# Designing a nanobody against a FeoA-like domain

The surface this nanobody covers spans a helix, a strand and neighbouring loops of a ferrous iron transporter FeoA-like domain-containing protein from Bacillota. Structures and outcomes here are computed, so every verdict on binding is a prediction from a modelled interface.

Target: MKTLKEAKVKETVIVTAVHGSGAIKRRVMDMGITKGVQIYVRKVAPLGDPIEITVRNYELSIRKADAEIIQVETA

Starting nanobody: DVQLVESGGGLVQPGGSLRLSCAASGDTFSIFQMGWYRQAPGKQRELVATILTIGPTKYADSVKGRFTISRDNAKNTVYLQMNSLRPEDTAVYYCNAISYTEDGDEYDYWGQGTLVTVSS

Structure prediction before any mutation:
């Protein structure tokens, strides 16, 4: 299972599932990260956290821990 | 379901201002984005501005610097402040909301629209 945490800089991925429950899942979903959406990894901070992404033409930052619940496939 | 009610449209002279409002009701807790689209006669509906529940916004290039989208969290209401209005801003303005399901799918909801006319 590949997650957004394992996506590489300049990779485009497609969300296949958002796992977990409760506040963490809501935080991810409130960013507009739903099934079928494309995510472009713009850059990753030096320690691997946060991950800078483009979603729905928004430029967003996501923590490594939240990226772990986002199952993806390479576009 | 989600219901959206727009208000604030009307006739205004070029250079004038209007503020549109859109109140969301129903199952609003899963809404992650709200926004405004417009459709001028004979044209396709186009994005004007959107706002994520978490705060970030985006705008069409044609309205940047003139229009501001904002949200009142307590009222589930989104606003579009339109300044420096031009005749080419004349359109029906539609409120849009997007919600998610527990399964990670999304649904779009639309208001019925409010007419904005910019004319001398």
């Amino acid at each position: 299972m590949k997650t957004l945490k394992e996506a590489k800089v300049k990779e485009t991925v497609i969300v296949t599932a958002v796992h977990g429950s409760g506040a963490i899942k809501r935080r991810v979903m409130d960013m507009g990260i739903t099934k079928g959406v494309q995510i472009y990894v713009r850059k990753v901070a030096p320690l691997g956290d946060p991950i800078e992404i483009t979603v729905r033409n928004y430029e967003l930052s996501i923590r490594k821990a939240d990226a772990e619940i986002i199952q993806v496939e390479t576009a | 379901d989600v219901q959206l009610v727009e208000s604030g449209g009307g006739l205004v002279q070029p250079g004038g201002s209007l503020r549109l409002s859109c109140a969301a009701s129903g199952d609003t807790f899963s809404i992650f984005q709200m926004g405004w689209y417009r459709q001028a006669p004979g044209k396709q509906r186009e994005l004007v501005a959107t706002i994520l529940t978490i705060g970030p916004t985006k705008y069409a290039d044609s309205v940047k610097g003139r229009f501001t989208i904002s949200r009142d969290n307590a009222k589930n209401t989104v606003y579009l402040q339109m300044n420096s209005l031009r005749p080419e801003d004349t359109a029906v303005y539609y409120c849009n909301a997007i919600s998610y399901t527990e399964d990670g799918d999304e649904y779009d909801y639309w208001g019925q629209g409010t007419l904005v006319t910019v004319s001398s």

Numbering runs sequentially along each chain, not by an antibody scheme. The target's helix offers Lys25, Met29, Asp30 and Met31, its strand Tyr58 and Leu60, and its loops Gly32, Thr34, Lys35 and Arg56. Each trial alters the best design so far and is compared with it.

## Trial 1

What comes of histidine in place of Ile54 and aspartate in place of Gly104? The binder's Ile54, in CDR2, packs against target Asp30 and Met31, while its Gly104, in CDR3, forms a backbone hydrogen bond with target Lys35.

The modelled interaction is about as strong, and neither substitution is kept. His54 hydrogen-bonds to target Asp30, which binder Tyr100 releases. Asp104 retains the backbone bond and adds contacts, including a salt bridge to target Lys25. Gains and losses may cancel.

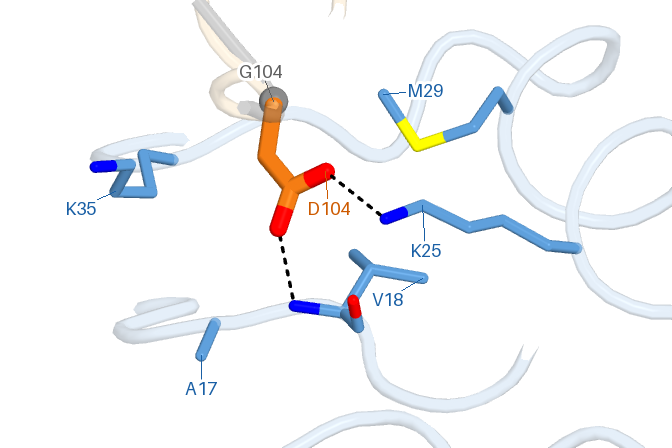
Aspartate in place of Gly104 near target Val18, Lys25, Met29 and Lys35, with the old residue gray, the new orange and the target blue. Here and below, any dashes link polar atoms that lie close in one sampled model; only those that persist from model to model count as bonds in the text.

## Trial 2

How does glycine do in place of Leu52? This CDR2 leucine rests against target Tyr58 and Leu60.

The variant is a far poorer predicted binder and is dropped. No reliable pose emerges, probably because removing the side chain leaves a hydrophobic patch uncovered.

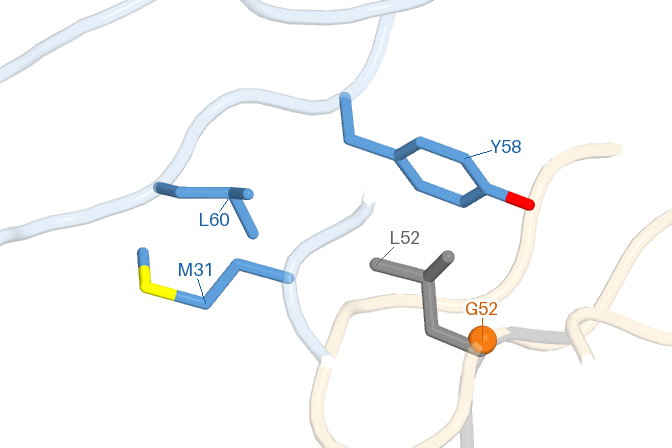
Glycine in place of Leu52, overlaid on the earlier pose, with target Met31, Tyr58 and Leu60.

## Trial 3

What about asparagine in place of Leu52, against the same target Tyr58 and Leu60?

Predicted binding is much worse, so leucine stays. The binder's placement is again uncertain. Asparagine approaches leucine in size, but its polar amide likely suits this greasy surface badly.

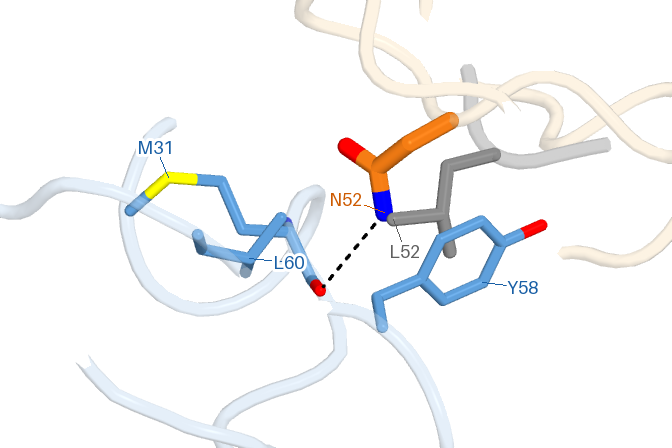
Asparagine in place of Leu52, with target Met31, Tyr58 and Leu60.

## Trial 4

What follows from lysine in place of Thr57, a CDR2 residue that only grazes target Tyr58?

The modelled interface deteriorates, and threonine is retained. Lys57 finds no lasting partner. Among other shifts, binder Leu52 leaves target Leu60 and binder Lys58 loses its hydrogen bond to the target's Arg56 backbone, suggesting an indirect effect on how the loop sits.

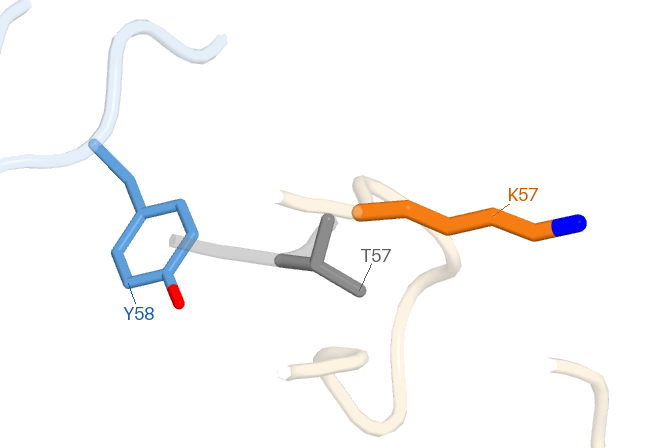
Lysine in place of Thr57, beside target Tyr58.

## Trial 5

How does the binder fare with tyrosine in place of Phe32 and alanine in place of Thr101? Phe32, in CDR1, lies against target Asp30, Gly32 and Arg56. Thr101, in CDR3, brushes target Met29.

The pair is predicted to destabilize the complex greatly and is discarded. No dependable pose results. The added hydroxyl may crowd a snug site, though either substitution could be responsible.

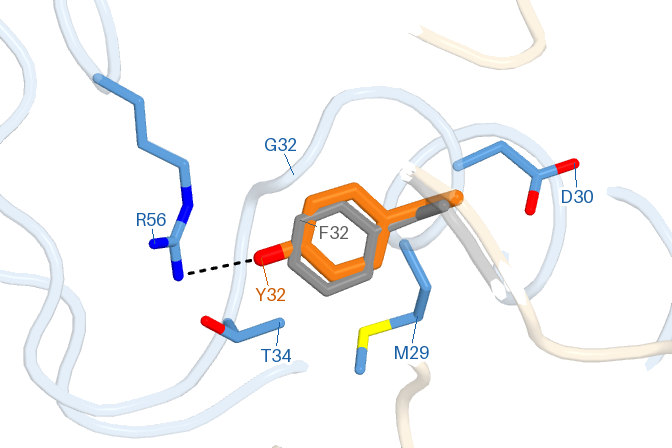
Tyrosine in place of Phe32, with target Asp30, Gly32, Thr34 and Arg56.

## Trial 6

What happens with arginine in place of Asp103 and asparagine in place of Gly104? Both original CDR3 residues hydrogen-bond through their backbones to target Lys35.

The modelled interaction gets far weaker, and both originals stay. The model cannot place the binder with confidence. Arginine's positive charge near the target's lysine may hurt, but its effect cannot be separated from asparagine's.

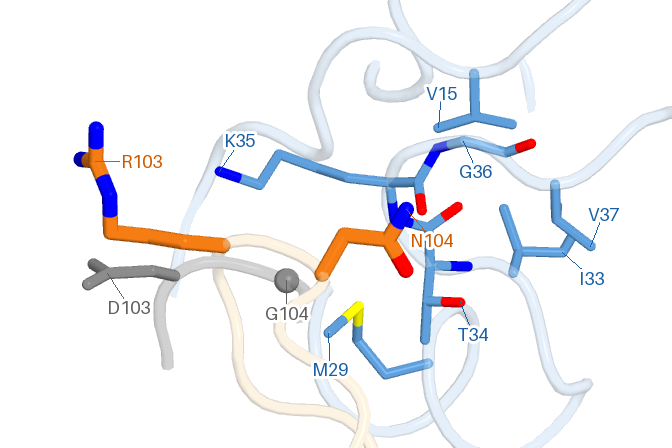
Arginine in place of Asp103 and asparagine in place of Gly104, overlaid on the earlier pose, near target Met29, Thr34 and Lys35.

## Trial 7

And isoleucine in place of Thr57, with asparagine in place of Gly104? The binder's threonine skims target Tyr58, and its glycine bonds to the target's Lys35 backbone.

This variant is predicted to bind much worse and is set aside, with no trustworthy pose. Sharing Asn104 with trial 6 makes that residue a suspect, though it is never tested alone. Bulk is an unlikely explanation, since similarly sized aspartate was accommodated in trial 1.

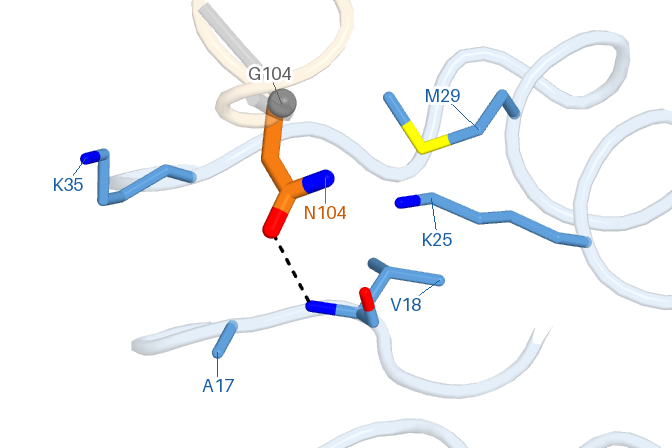
Asparagine in place of Gly104, near target Val18, Lys25, Met29 and Lys35.

## Trial 8

What does serine do in place of Glu106? This CDR3 glutamate hydrogen-bonds to target Thr34 and forms a salt bridge with target Arg56.

The modelled interface improves, making this the best design so far. Ser106 simply packs against Thr34, and binder Lys58 loses its bond to the Arg56 backbone. These contacts do not explain the gain, although the salt bridge may not have repaid the cost of stripping water from glutamate.

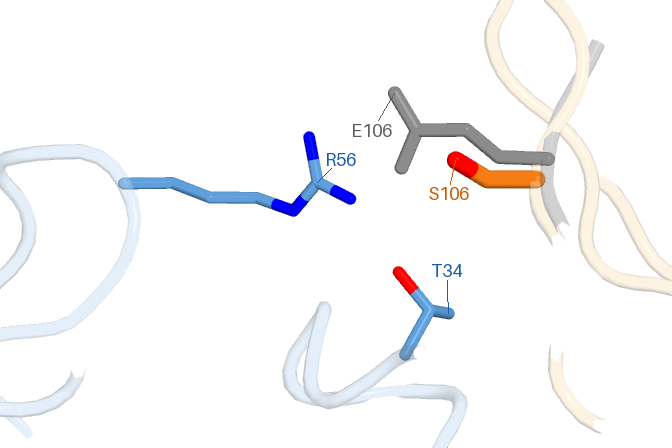
Serine in place of Glu106, with target Thr34 and Arg56.

## Trial 9

Does it matter if aspartate stands in place of Glu102, a CDR3 residue whose backbone hydrogen-bonds to target Lys25?

Predicted binding hardly changes, and glutamate stays. Asp102 makes the same bond, and binder Lys58 regains the target's Arg56 backbone. A main-chain contact presumably cares little about side-chain length.

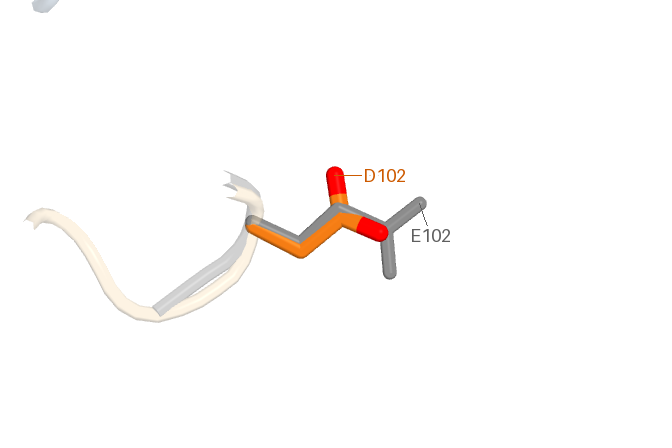
Aspartate in place of Glu102, with no target residue close enough to draw.

## Trial 10

What results from glycine in place of Ser30 and aspartate in place of Thr101? The binder's Ser30, in CDR1, has no steady contact, and its Thr101 just reaches target Met29.

The variant is a better predicted binder, and both substitutions carry forward. Neither adds a contact, and binder Gln33 loses its hydrogen bond to target Tyr58. Loop shape or charge might be involved, but the contacts leave the gain unexplained.

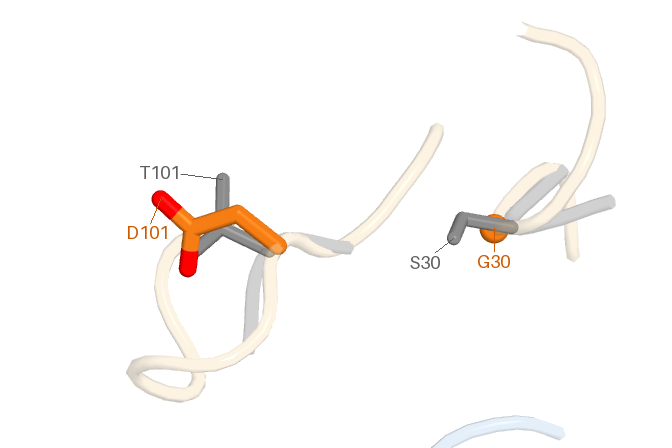
Glycine in place of Ser30 and aspartate in place of Thr101, with no target residue close enough to draw.

## Trial 11

How do tyrosine in place of Ile54 and valine in place of Tyr100 fare? Ile54 covers target Asp30 and Met31. Tyr100, in CDR3, packs against target Met29 and Asp30 and hydrogen-bonds to the latter.

The modelled interaction gets weaker, so neither is adopted. Tyr54 keeps isoleucine's partners, while Val100 touches target Met29 and Thr34 but no longer Asp30. Losing the ring and hydroxyl at binder position 100 is a plausible cause, though Tyr54 may contribute.

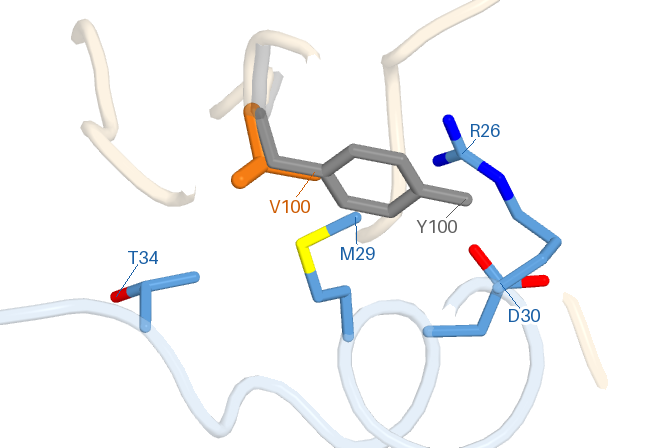
Valine in place of Tyr100, with target Arg26, Met29, Asp30 and Thr34.

## Trial 12

What does aspartate in place of Glu102 do now that binder Asp101 sits next door? The glutamate's backbone still bonds to target Lys25.

The modelled interface is essentially unchanged, and Glu102 remains. The backbone bond persists, again suggesting that either acidic side chain serves.

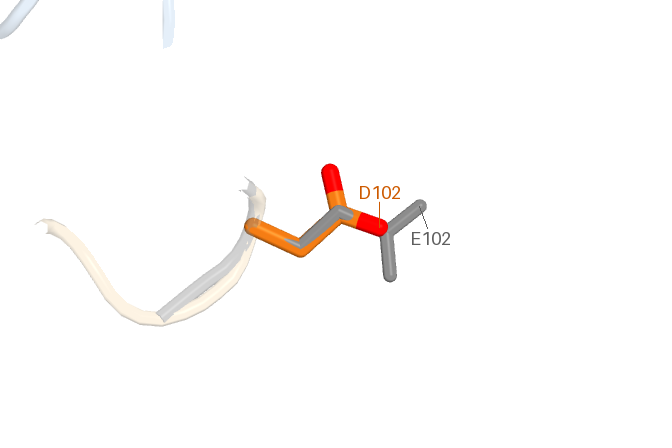
Aspartate in place of Glu102, with no target residue near enough to show.

## Trial 13

What about glutamate in place of Phe32 and leucine in place of Lys58? The binder's phenylalanine contacts target Asp30, Gly32 and Arg56, and its CDR2 lysine lies along target Asn57 and Tyr58.

Together they are predicted to destabilize the complex and are rejected. Glu32 gains a salt bridge to Arg56, and Leu58 keeps lysine's packing partners. Trading an aromatic ring for a negative charge beside target Asp30 may outweigh the bridge, though neither substitution is isolated.

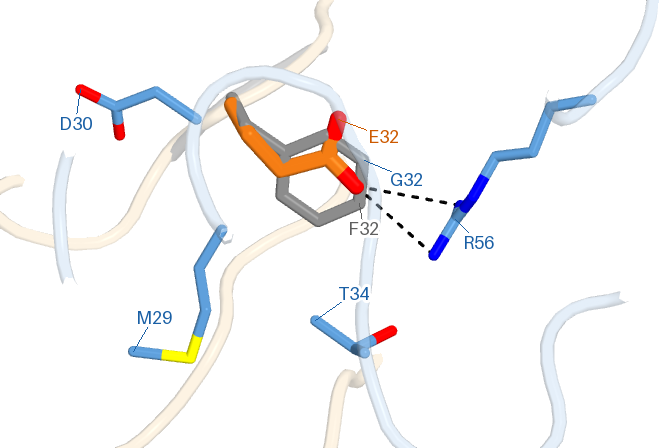
Glutamate in place of Phe32, with target Asp30, Gly32, Thr34 and Arg56.

## Trial 14

What follows from glutamine in place of Phe32 and tyrosine in place of Leu52? These binder residues cover target Asp30, Gly32 and Arg56, and target Tyr58 and Leu60, respectively.

The modelled interface deteriorates sharply, and both are dropped. No convincing pose is found. Glutamine may cover its site poorly, tyrosine may be too bulky, or both.

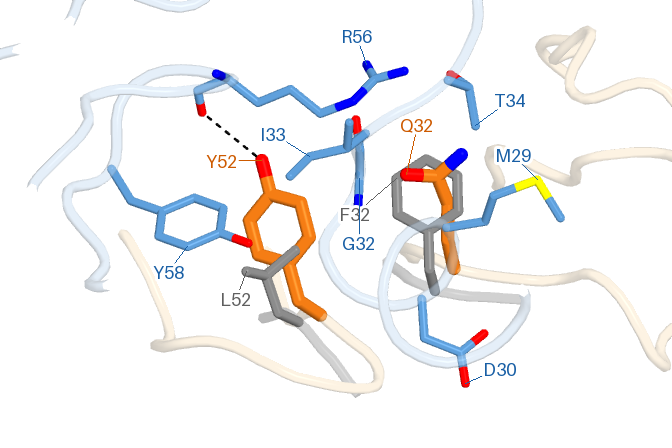
Glutamine in place of Phe32 and tyrosine in place of Leu52, near target Asp30, Gly32, Arg56 and Tyr58.

## Trial 15

What comes of lysine in place of Thr50 and asparagine in place of Lys58? In CDR2, Thr50 hydrogen-bonds to target Tyr58, and Lys58 packs against target Asn57 and Tyr58.

The modelled interaction gets stronger, giving a new best design so far. Lys50 hydrogen-bonds to the target's Arg56 backbone and Asn58 to its Asn57 backbone. Both pack on target Tyr58, where binder Gln33 regains its hydrogen bond, though binder Ser106 loses one to Arg56. Together they probably fit this edge of the site more closely.

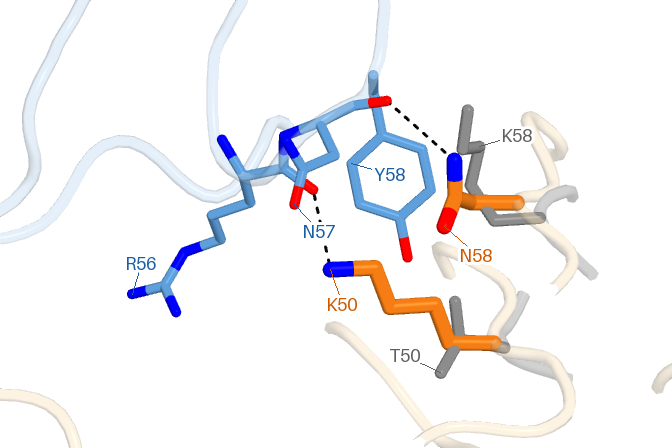
Lysine in place of Thr50 and asparagine in place of Lys58, with target Arg56, Asn57 and Tyr58.

## Trial 16

How does glutamine do in place of Leu52, which now touches target Met31, Tyr58 and Leu60?

The variant is predicted to bind far worse, so leucine remains. Gln52 keeps only Tyr58, which binder Gln33 no longer contacts. New hydrogen bonds from binder Ser106 apparently cannot offset the lost hydrophobic packing.

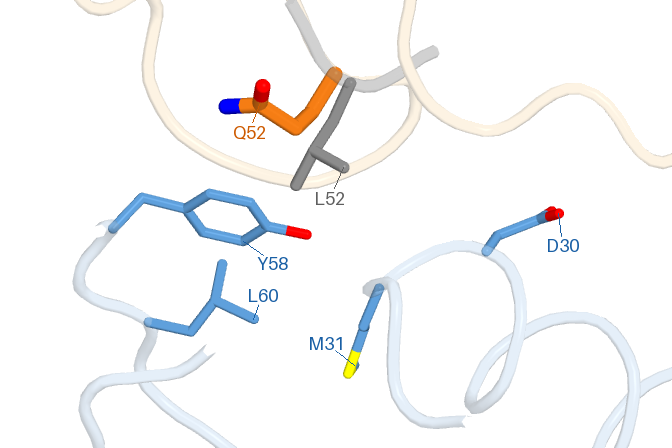
Glutamine in place of Leu52, with target Asp30, Met31, Tyr58 and Leu60.

## What this target wants from a binder

The best design overall comes from trial 15 and carries Gly30, Lys50, Asn58, Asp101 and Ser106. It is a far better predicted binder than the start, with a confidently modelled interface.

Final nanobody: DVQLVESGGGLVQPGGSLRLSCAASGDTFGIFQMGWYRQAPGKQRELVAKILTIGPTNYADSVKGRFTISRDNAKNTVYLQMNSLRPEDTAVYYCNAISYDEDGDSYDYWGQGTLVTVSS

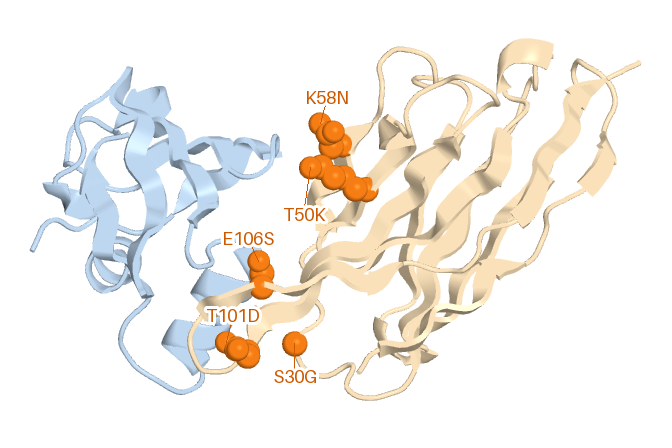
The final complex, with the target pale blue, the binder pale orange and side chains that differ from the start as orange spheres.

The predictions most clearly favor leucine at binder position 52, against target Met31, Tyr58 and Leu60, with hydrophobic Ile54 and Pro56 alongside. They also favor keeping aromatic Phe32 and Tyr100 around target Asp30, although that evidence comes from paired substitutions.

Around target Tyr58, they favor polar side chains that both pack and hydrogen-bond: Gln33, and Lys50 together with Asn58. In CDR3, binder residues 102 to 104 hold target Lys25 and Lys35 through backbone bonds, and small Ser106 is preferred to glutamate. Gly30 and Asp101 are favored as a pair.

The predictions argue against glycine or polar amides at binder position 52 and lysine at 57, and raise doubts about asparagine at 104. An added salt bridge is not enough to recommend a substitution, as neither variant that gains one is predicted to bind better.